The target is UPF0102 protein DD434_12625 from Bacteroidota.

Target sequence: MDTNVDFGQKGEKLALDYLIEKKYLILETNYRSGKNEVDIIAKNSGEIVFVEVKTRSTDIFCEPESAVTKEKQRAIIKVANSYILKNNINEEARFDIIAIIRNESETKINHIINAFSPMPY

Starting nanobody sequence: EVQLVESGGRLVRTGGSLRLSCAASGSTSSVLTIGWFRQAPGKEREVVALIIGRDARLWHADFVKGRFTISRDNAKNTVYLQMNSLKPEDTAVYYCAALNGSDAPEYWGQGTQVTVSS

Folding the sequences together gives this model.
């Protein structure tokens, strides 16, 4: 048995479990193209979905849409374009954020569908 | 195209062990995620275990964690599901499925029946 890759108990595992429970078909985790990375690539309802996961101990510091900087959004879009070309994807692309608030008292998952577009303002 | 053929399903007693095999053929180099699903009569198909993406990261459903282990032999293009400590509720048709990153559809095997008797 070759099971040495361990997702552990961190935000990315929580997001992965959440998406699988919601019947997303997972294609990649921690996919890199050059120096850029996207946390999860999945399929759902005829779309290819690129997911960035953010884990915080509290939600009081910023709103969900500000959890991923414009610079990071551009990086994810570059990875997505590379992945789409390499794999001849014709499905519509969707960019999501999964925000996880995790501390001693609670874990909350906020899935923000279509959190940003390929042309952020 | 990818073809998947499951084998190894049979009748076993509660507490027993069984290993399922999924032989993959065809354009297998394009497969990103491969794994095992199951469906009991009258129930929805559910994910049992996956080998995800280029890094072959493993995922197991909580209801089988510690009892079932997914693995792959790349030389044989075969994915396995080792099933230990079997329970009657594990009775189901087990399916192998493969996903790729293209527009090609998901690929499914025909299934193999596992029956766990008390």
């Amino acid at each position: 048995m070759d099971t040495n890759v361990d997702f552990g108990q961190k935000g990315e595992k929580l997001a992965l479990d959440y998406l699988i429970e919601k019947k997303y078909l997972i294609l990649e985790t921690n996919y890199r193209s050059g120096k850029n990375e996207v946390d999860i690539i999945a399929k759902n309802s005829g779309e290819i979905v690129f997911v960035e996961v953010k884990t915080r101990s509290t939600d009081i510091f910023c709103e969900p849409e500000s959890a991923v900087t414009k610079e990071k959004q551009r990086a994810i879009i570059k990875v997505a374009n590379s992945y789409i070309l390499k794999n001849n994807i014709n499905e519509e692309a969707r960019f999501d954020i999964i925000a996880i608030i995790r501390n001693e008292s609670e874990t909350k998952i906020n899935h923000i569908i279509n959190a940003f577009s390929p042309m952020p303002y | 195209e990818v073809q998947l053929v499951e084998s190894g399903g049979r009748l076993v007693r509660t507490g027993g062990s069984l290993r399922l095999s999924c032989a993959a053929s065809g354009s297998t180099s394009s497969v990103l995620t491969i794994g095992w699903f199951r469906q009991a009569p009258g129930k929805e198909r559910e994910v049992v275990a996956l080998i995800i993406g280029r890094d072959a990261r493993l995922w197991h459903a909580d209801f089988v964690k510690g009892r079932f282990t997914i693995s792959r032999d790349n030389a044989k293009n075969t994915v396995y599901l080792q099933m230990n400590s079997l329970k009657p509720e594990d009775t189901a048709v087990y399916y192998c499925a493969a996903l790729n990153g293209s527009d090609a559809p998901e690929y499914w095997g025909q299934g193999t029946q596992v029956t766990v008797s008390s």

All structures and changes in binding here are predictions, not measurements.

Problem 1. With the starting nanobody as the template, the design to beat, state whether Gly53Phe plus Arg57Tyr is favourable or unfavourable for binding.

Solution. Unfavourable, by prediction. Both edits put aromatic rings into CDR2, but neither design can be placed reliably on the target, so contacts cannot explain the decline.

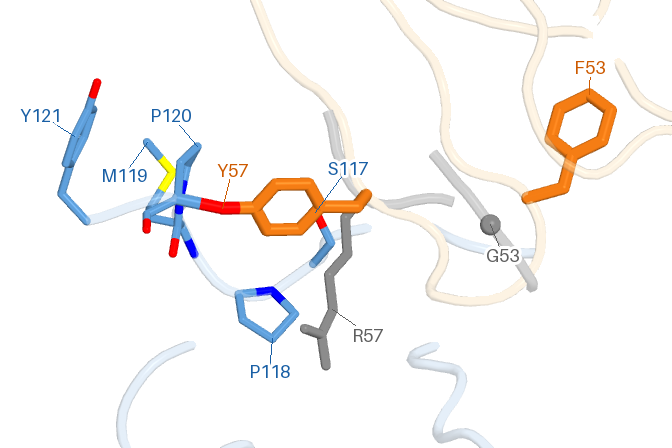
Gly53Phe and Arg57Tyr near target Met119 and Tyr121, with the old binder overlaid on the new pose (old side chains gray, new ones orange, target residues blue). Only one of the repeated predictions is pictured each time, with dashes for its possible hydrogen bonds; the discussion ignores those that don't recur across predictions.

Problem 2. Claim: the Thr33Asn, Asp103Ser variant and the template bind the target about equally. True or false?

Solution. False; the variant is predicted to bind worse. CDR1 exchanges one polar side chain for another and CDR3 loses a negative charge. The binding geometry remains uncertain, as does the cause.

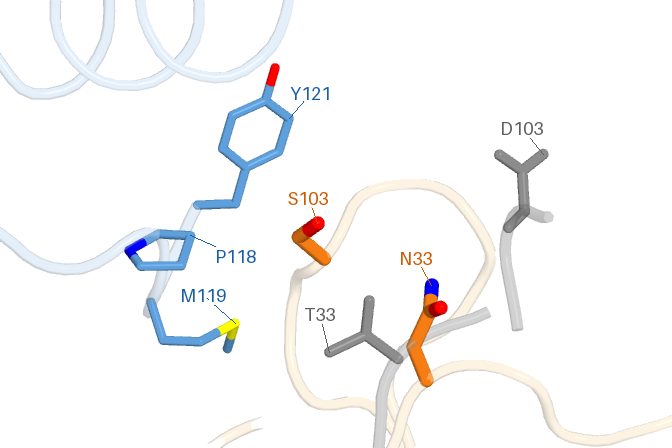
Thr33Asn and Asp103Ser near target Pro118, Met119 and Tyr121, with the old binder overlaid on the new pose.

Problem 3. Would dropping Arg57Glu from the panel mean missing a better binder?

Solution. Yes; predicted binding improves, and this variant becomes the template. The binder now has a well-defined pose, in which Glu57 of CDR2 rests against target Thr29 and hydrogen-bonds to it. A carboxylate is a good acceptor for a threonine hydroxyl, which may explain the gain.

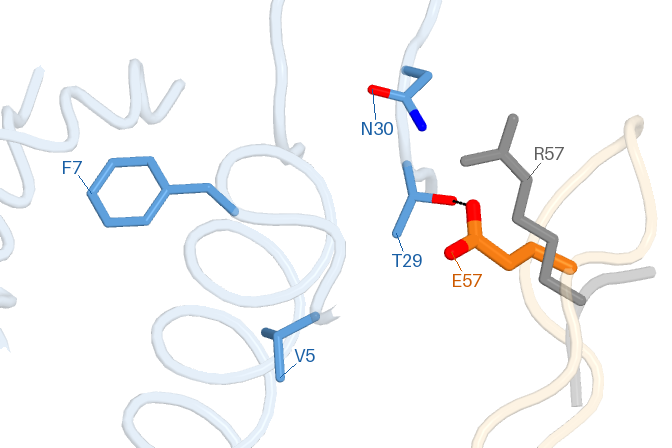
Arg57Glu beside target Thr29 and Asn30.

Problem 4. True or false: Arg54Thr with Asp103Thr makes a weaker binder.

Solution. True; it is predicted to be far weaker. In the template, Arg54 of CDR2 forms a salt bridge with target Glu28 and a hydrogen bond with target Asn87, while Asp103 hydrogen-bonds to target Asn90. Short, neutral threonines probably cannot replace these links, and the variant has no reliable pose.

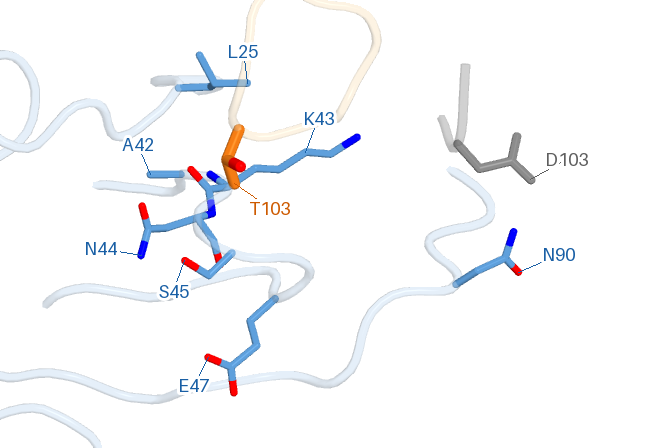
Asp103Thr near target Lys43 and Asn90, overlaid on the template's pose.

Problem 5. If we swap in Arg54His, Gly101Met, Asp103His and Glu106Thr, does the binder hold onto the target any differently?

Solution. Yes, its modelled hold is much poorer, and its placement is uncertain. The polar links of Arg54 and Asp103 are again at stake, whereas Gly101 and Glu106 of CDR3 only graze the target in the template. With four edits, none can take the blame alone.

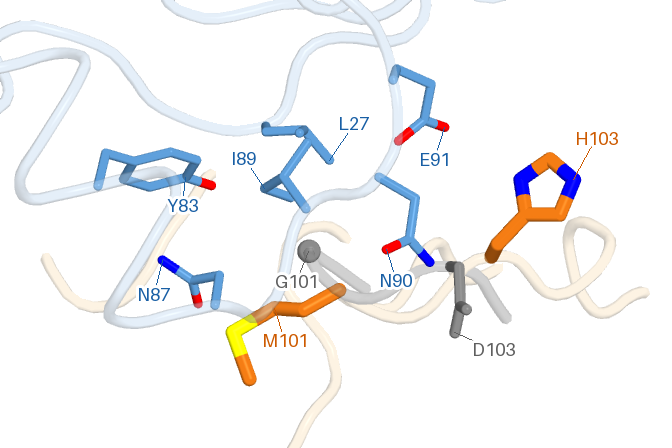
Gly101Met and Asp103His near target Tyr83, Asn87 and Asn90, overlaid on the template's pose.

Problem 6. Is Glu57Ile with Asp103Gly bad news for binding?

Solution. Yes, predicted binding suffers badly, and no clear pose emerges. Neither new residue has a side chain that can hydrogen-bond, so losing the bonds to target Thr29 and Asn90 is a plausible cause.

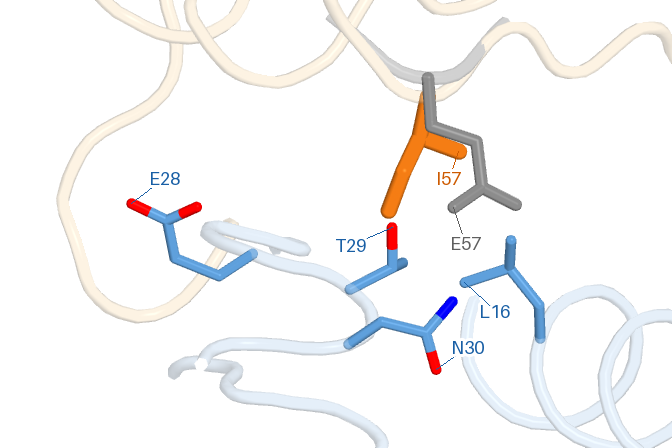
Glu57Ile near target Glu28 and Thr29, overlaid on the template's pose.

Problem 7. State whether Arg54Gly plus Glu57Tyr is favourable or unfavourable for binding.

Solution. Strongly unfavourable in the prediction. Glycine offers no charge to pair with target Glu28, and tyrosine puts a bulky ring where glutamate meets target Thr29. Either could account for the failure to settle on a pose.

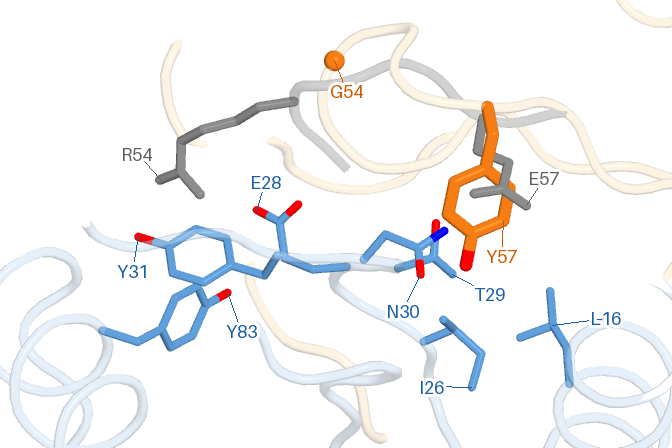
Arg54Gly and Glu57Tyr near target Glu28, Thr29 and Tyr83, overlaid on the template's pose.

Problem 8. Claim: the Leu32Ile, Asp55Asn variant and the template bind about equally. True or false?

Solution. False; the variant is predicted to bind far better and becomes the template. Ile32 of CDR1 lies against target Leu27, as leucine does. Where Asp55 merely brushes target Asn30, Asn55 hydrogen-bonds to the backbone of target Thr29. Binder Leu99 and Glu106 also gain packing against target Leu27 and Leu25, respectively. Asparagine may help by supplying a donor and removing a negative charge near target Glu28, but this step does not separate the two edits.

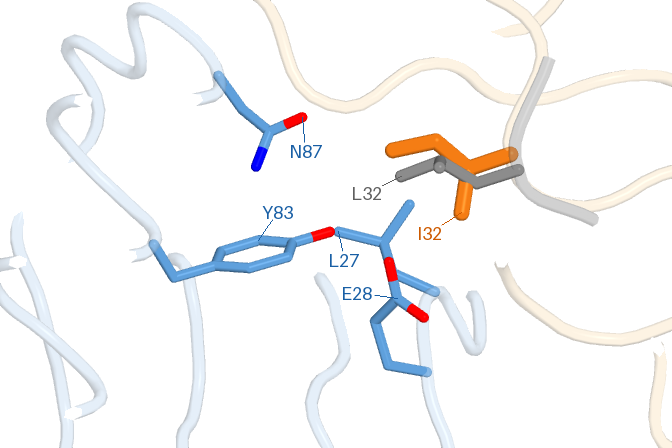
Leu32Ile beside target Leu27, Glu28 and Tyr83.

Problem 9. Would leaving out the Ile32Glu, Leu99Asp variant mean missing a better binder?

Solution. No; computed binding declines sharply, with no dependable pose. The template's Ile32 and Leu99 both cover target Leu27, and Leu99 also covers target Leu25. Burying carboxylates on this greasy strand would probably strip them of water without offering compensating partners.

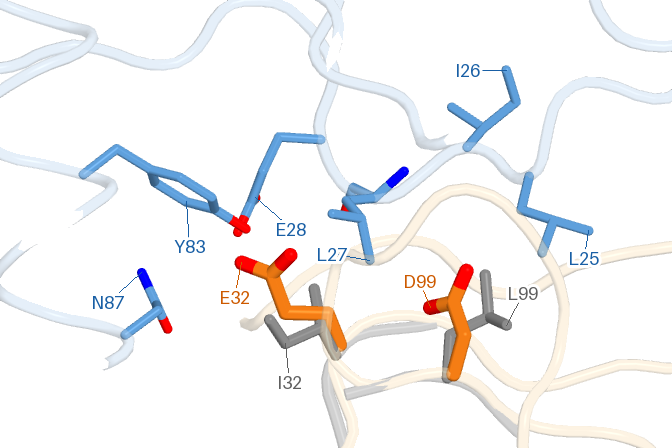
Ile32Glu and Leu99Asp near target Leu25 and Leu27, overlaid on the template's pose.

Problem 10. True or false: Gly101Ile makes a weaker binder.

Solution. False; it is predicted to be stronger, and the edit joins the template. Glycine hardly reaches the target, whereas Ile101 packs against Tyr83 and Asn87 on a target helix and makes a backbone hydrogen bond to target Lys43. Filling this space likely helps. Elsewhere, binder Ile32 and Ile52 gain packing, and binder Asp62 forms a salt bridge with target Lys13. The gain comes despite binder Thr33 losing its bond to target Leu27 and binder Asp103 leaving target Asn90.

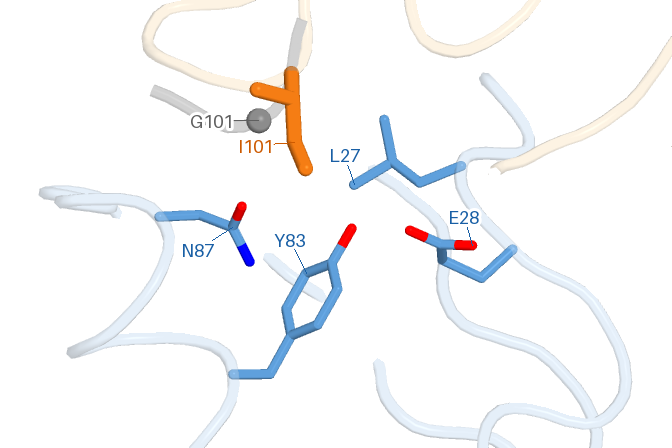
Gly101Ile beside target Leu27, Tyr83 and Asn87.

Problem 11. If we swap in Glu57Arg and Ala104Leu, does the binder hold on any differently?

Solution. Yes, it loses much of its predicted hold, and its pose becomes unclear. The glutamate bonded to target Thr29 is gone, and a larger residue replaces Ala104 of CDR3, which has no lasting target contact. Either edit could be responsible.

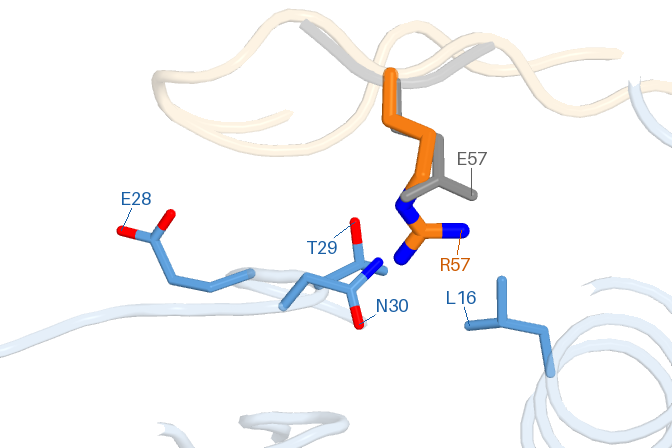
Glu57Arg near target Thr29 and Asn30, overlaid on the template's pose.

Problem 12. Is Ile52Arg with Arg54Leu bad news for binding?

Solution. Yes, modelled binding suffers greatly, leaving no trustworthy pose. Ile52 of CDR2 nestles among target Leu16, Ile26, Glu28 and Thr29. The edits put a charge in that partly hydrophobic spot and remove Arg54's salt bridge, plausibly a mismatch at both positions.

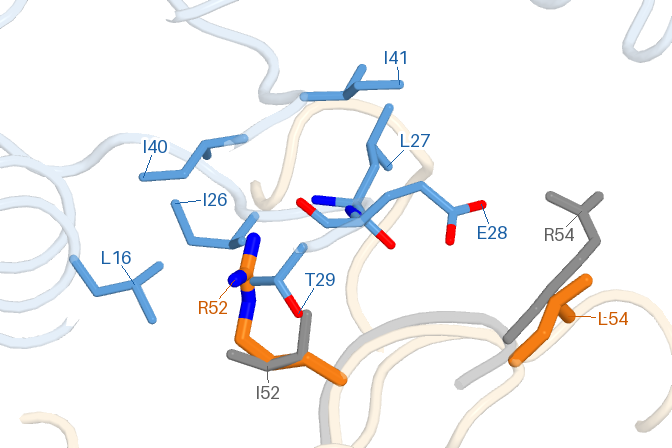
Ile52Arg and Arg54Leu near target Leu16, Ile26 and Glu28, overlaid on the template's pose.

Problem 13. State whether combining Glu57Leu, Leu99Val, Ile101Val and Glu106Met is favourable or unfavourable.

Solution. Very unfavourable, as computed. Val101 and Met106 preserve their positions' contacts, but Leu57 loses the hydrogen bond to target Thr29 and the shorter Val99 misses target Leu27. Binder Ile52 and Trp59 lose some packing, and binder Lys65 approaches the similarly charged target Lys13. Several costs may be adding up.

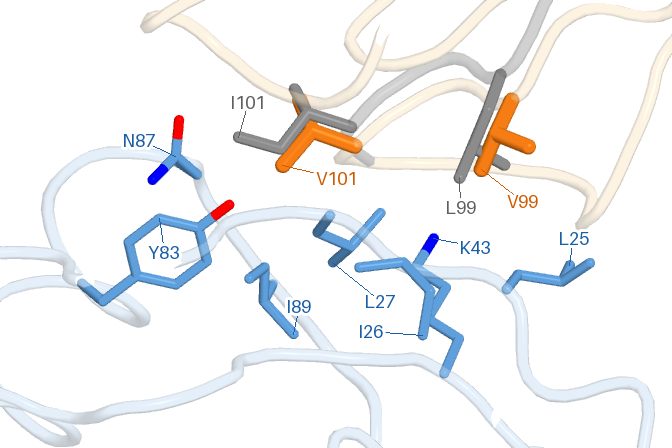
Leu99Val and Ile101Val beside target Leu25, Leu27 and Tyr83.

Problem 14. Claim: the Arg54Val, Asn55Ser variant and the template bind about equally. True or false?

Solution. False; the variant is expected to bind far worse. Val54 retains a backbone hydrogen bond to target Glu28 but loses the salt bridge and the bond to target Asn87. Ser55 loses asparagine's bonds to target Thr29, and packing on target Leu16 and Leu27 thins. These binder positions seem to need polar groups with enough reach.

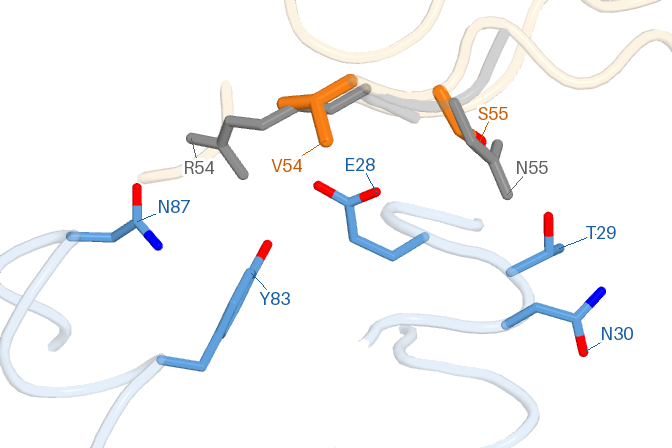
Arg54Val and Asn55Ser beside target Glu28, Thr29 and Asn87.

Problem 15. Would dropping the Arg54Gly, Ile101Leu, Ser102Pro, Ala104Leu variant mean missing a better binder?

Solution. No; predicted binding falls steeply. The binder adopts a different pose, with Gly54 out of steady contact, Leu101 meeting target Asn81 and Pro118, and Pro102 meeting target Arg74, Ile77 and Lys78. These contacts apparently cannot compensate for the abandoned ones.

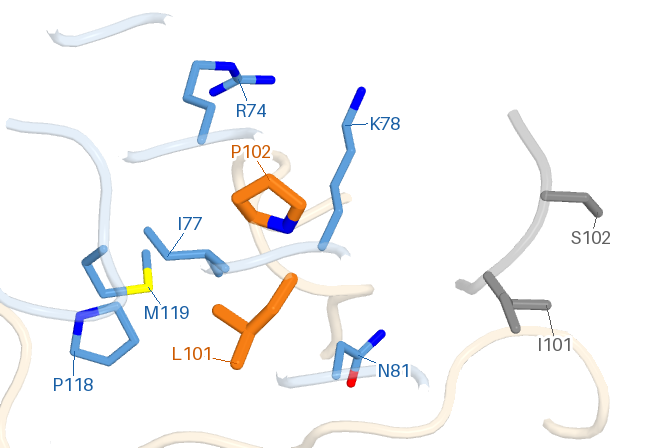
Ile101Leu and Ser102Pro near target Arg74, Asn81 and Pro118, with the old binder overlaid on the new pose.

Problem 16. True or false: Ala104Leu alone makes a weaker binder.

Solution. True; it is predicted to be much weaker, with no reliable placement. Ala104 has no stable target contact to lose, so contacts do not explain this. Perhaps the loop, as it stands, cannot accommodate leucine.

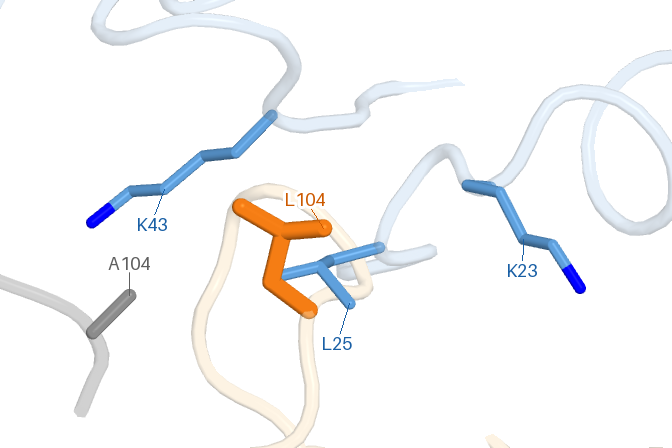
Ala104Leu near target Lys23, Leu25 and Lys43, overlaid on the template's pose.

Problem 17. If we swap in only Glu57Arg, does the binder hold on any differently?

Solution. Yes, its computed hold weakens. Arg57 still leans on target Thr29 but lacks the hydrogen bond, consistent with step 3. Binder Ile52 also parts from target Thr29, and the salt bridge from binder Asp62 to target Lys13 disappears.

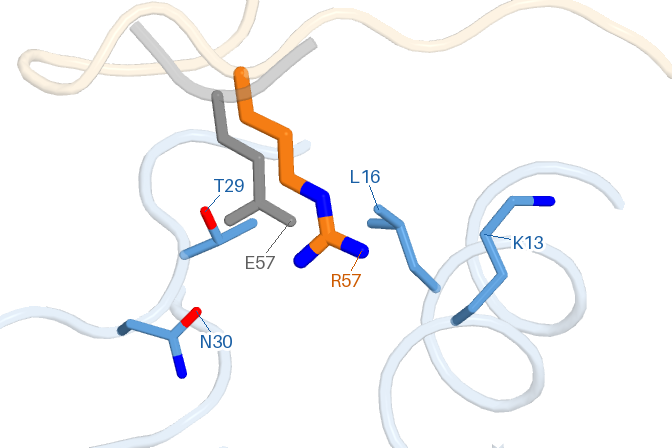
Glu57Arg with target Lys13, Leu16 and Thr29.

Problem 18. Is combining Glu57Arg, Ala104Leu, Pro105Leu and Glu106Leu bad news for binding?

Solution. No, good news: predicted binding rises, and this variant becomes the template. Leu104 now packs against target Leu27, Lys43 and Glu91, and makes a backbone hydrogen bond to that lysine as binder Ile101 loses its own. Leu106 keeps the contact with target Leu25, while Leu105 makes no steady contact. Binder positions 52, 55 and 57 each give up a contact with target Thr29.

Only Pro105Leu and Glu106Leu distinguish this variant from that of step 11, so one or both reverse the outcome. Removing the rigid proline may let the loop seat Leu104, but no step tests that alone.

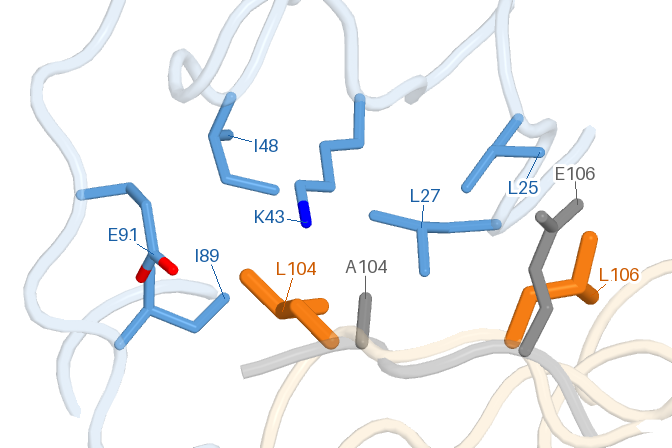
Ala104Leu and Glu106Leu beside target Leu25, Leu27, Lys43 and Glu91.

The best design overall, predicted to bind far better than the start, carries Leu32Ile, Asp55Asn, Gly101Ile, Ala104Leu, Pro105Leu and Glu106Leu, with position 57 back at arginine.

Final sequence: EVQLVESGGRLVRTGGSLRLSCAASGSTSSVITIGWFRQAPGKEREVVALIIGRNARLWHADFVKGRFTISRDNAKNTVYLQMNSLKPEDTAVYYCAALNISDLLLYWGQGTQVTVSS

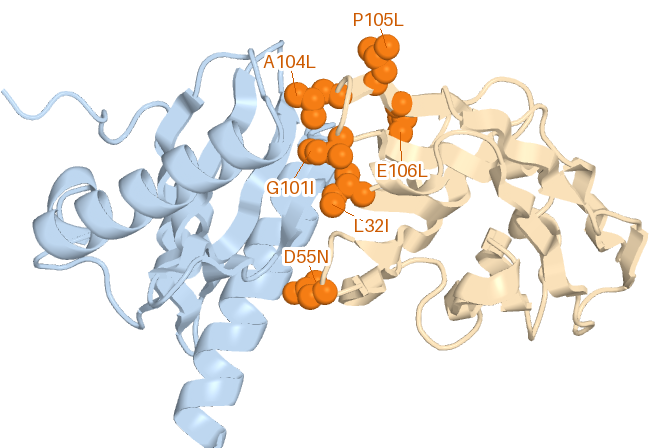
The final complex, with the target pale blue, the binder pale orange and side chains that differ from the start as orange spheres.

The predictions favour hydrophobic cover for the target strand around Leu25 and Leu27, supplied by binder Ile32, Leu99, Ile101, Leu104 and Leu106, with Ile101 also reaching target Tyr83 and Asn87. Binder Val47, Ile52 and Trp59 cover a second patch formed by target Leu16, Ile20 and Ile26.

They also favour polar anchors in CDR2: arginine at 54 for target Glu28 and Asn87, and asparagine at 55 for the backbone of target Thr29, alongside the backbone pairing of binder Gly53 with target Leu27. Every variant lacking Arg54 fares far worse, though each has other edits too. At binder position 57, glutamate beats arginine in isolation, but it is untested with the final CDR3.

The predictions argue against charges at binder positions 32, 52 and 99, against shortening Arg54, and against introducing Leu104 without the neighbouring loop edits.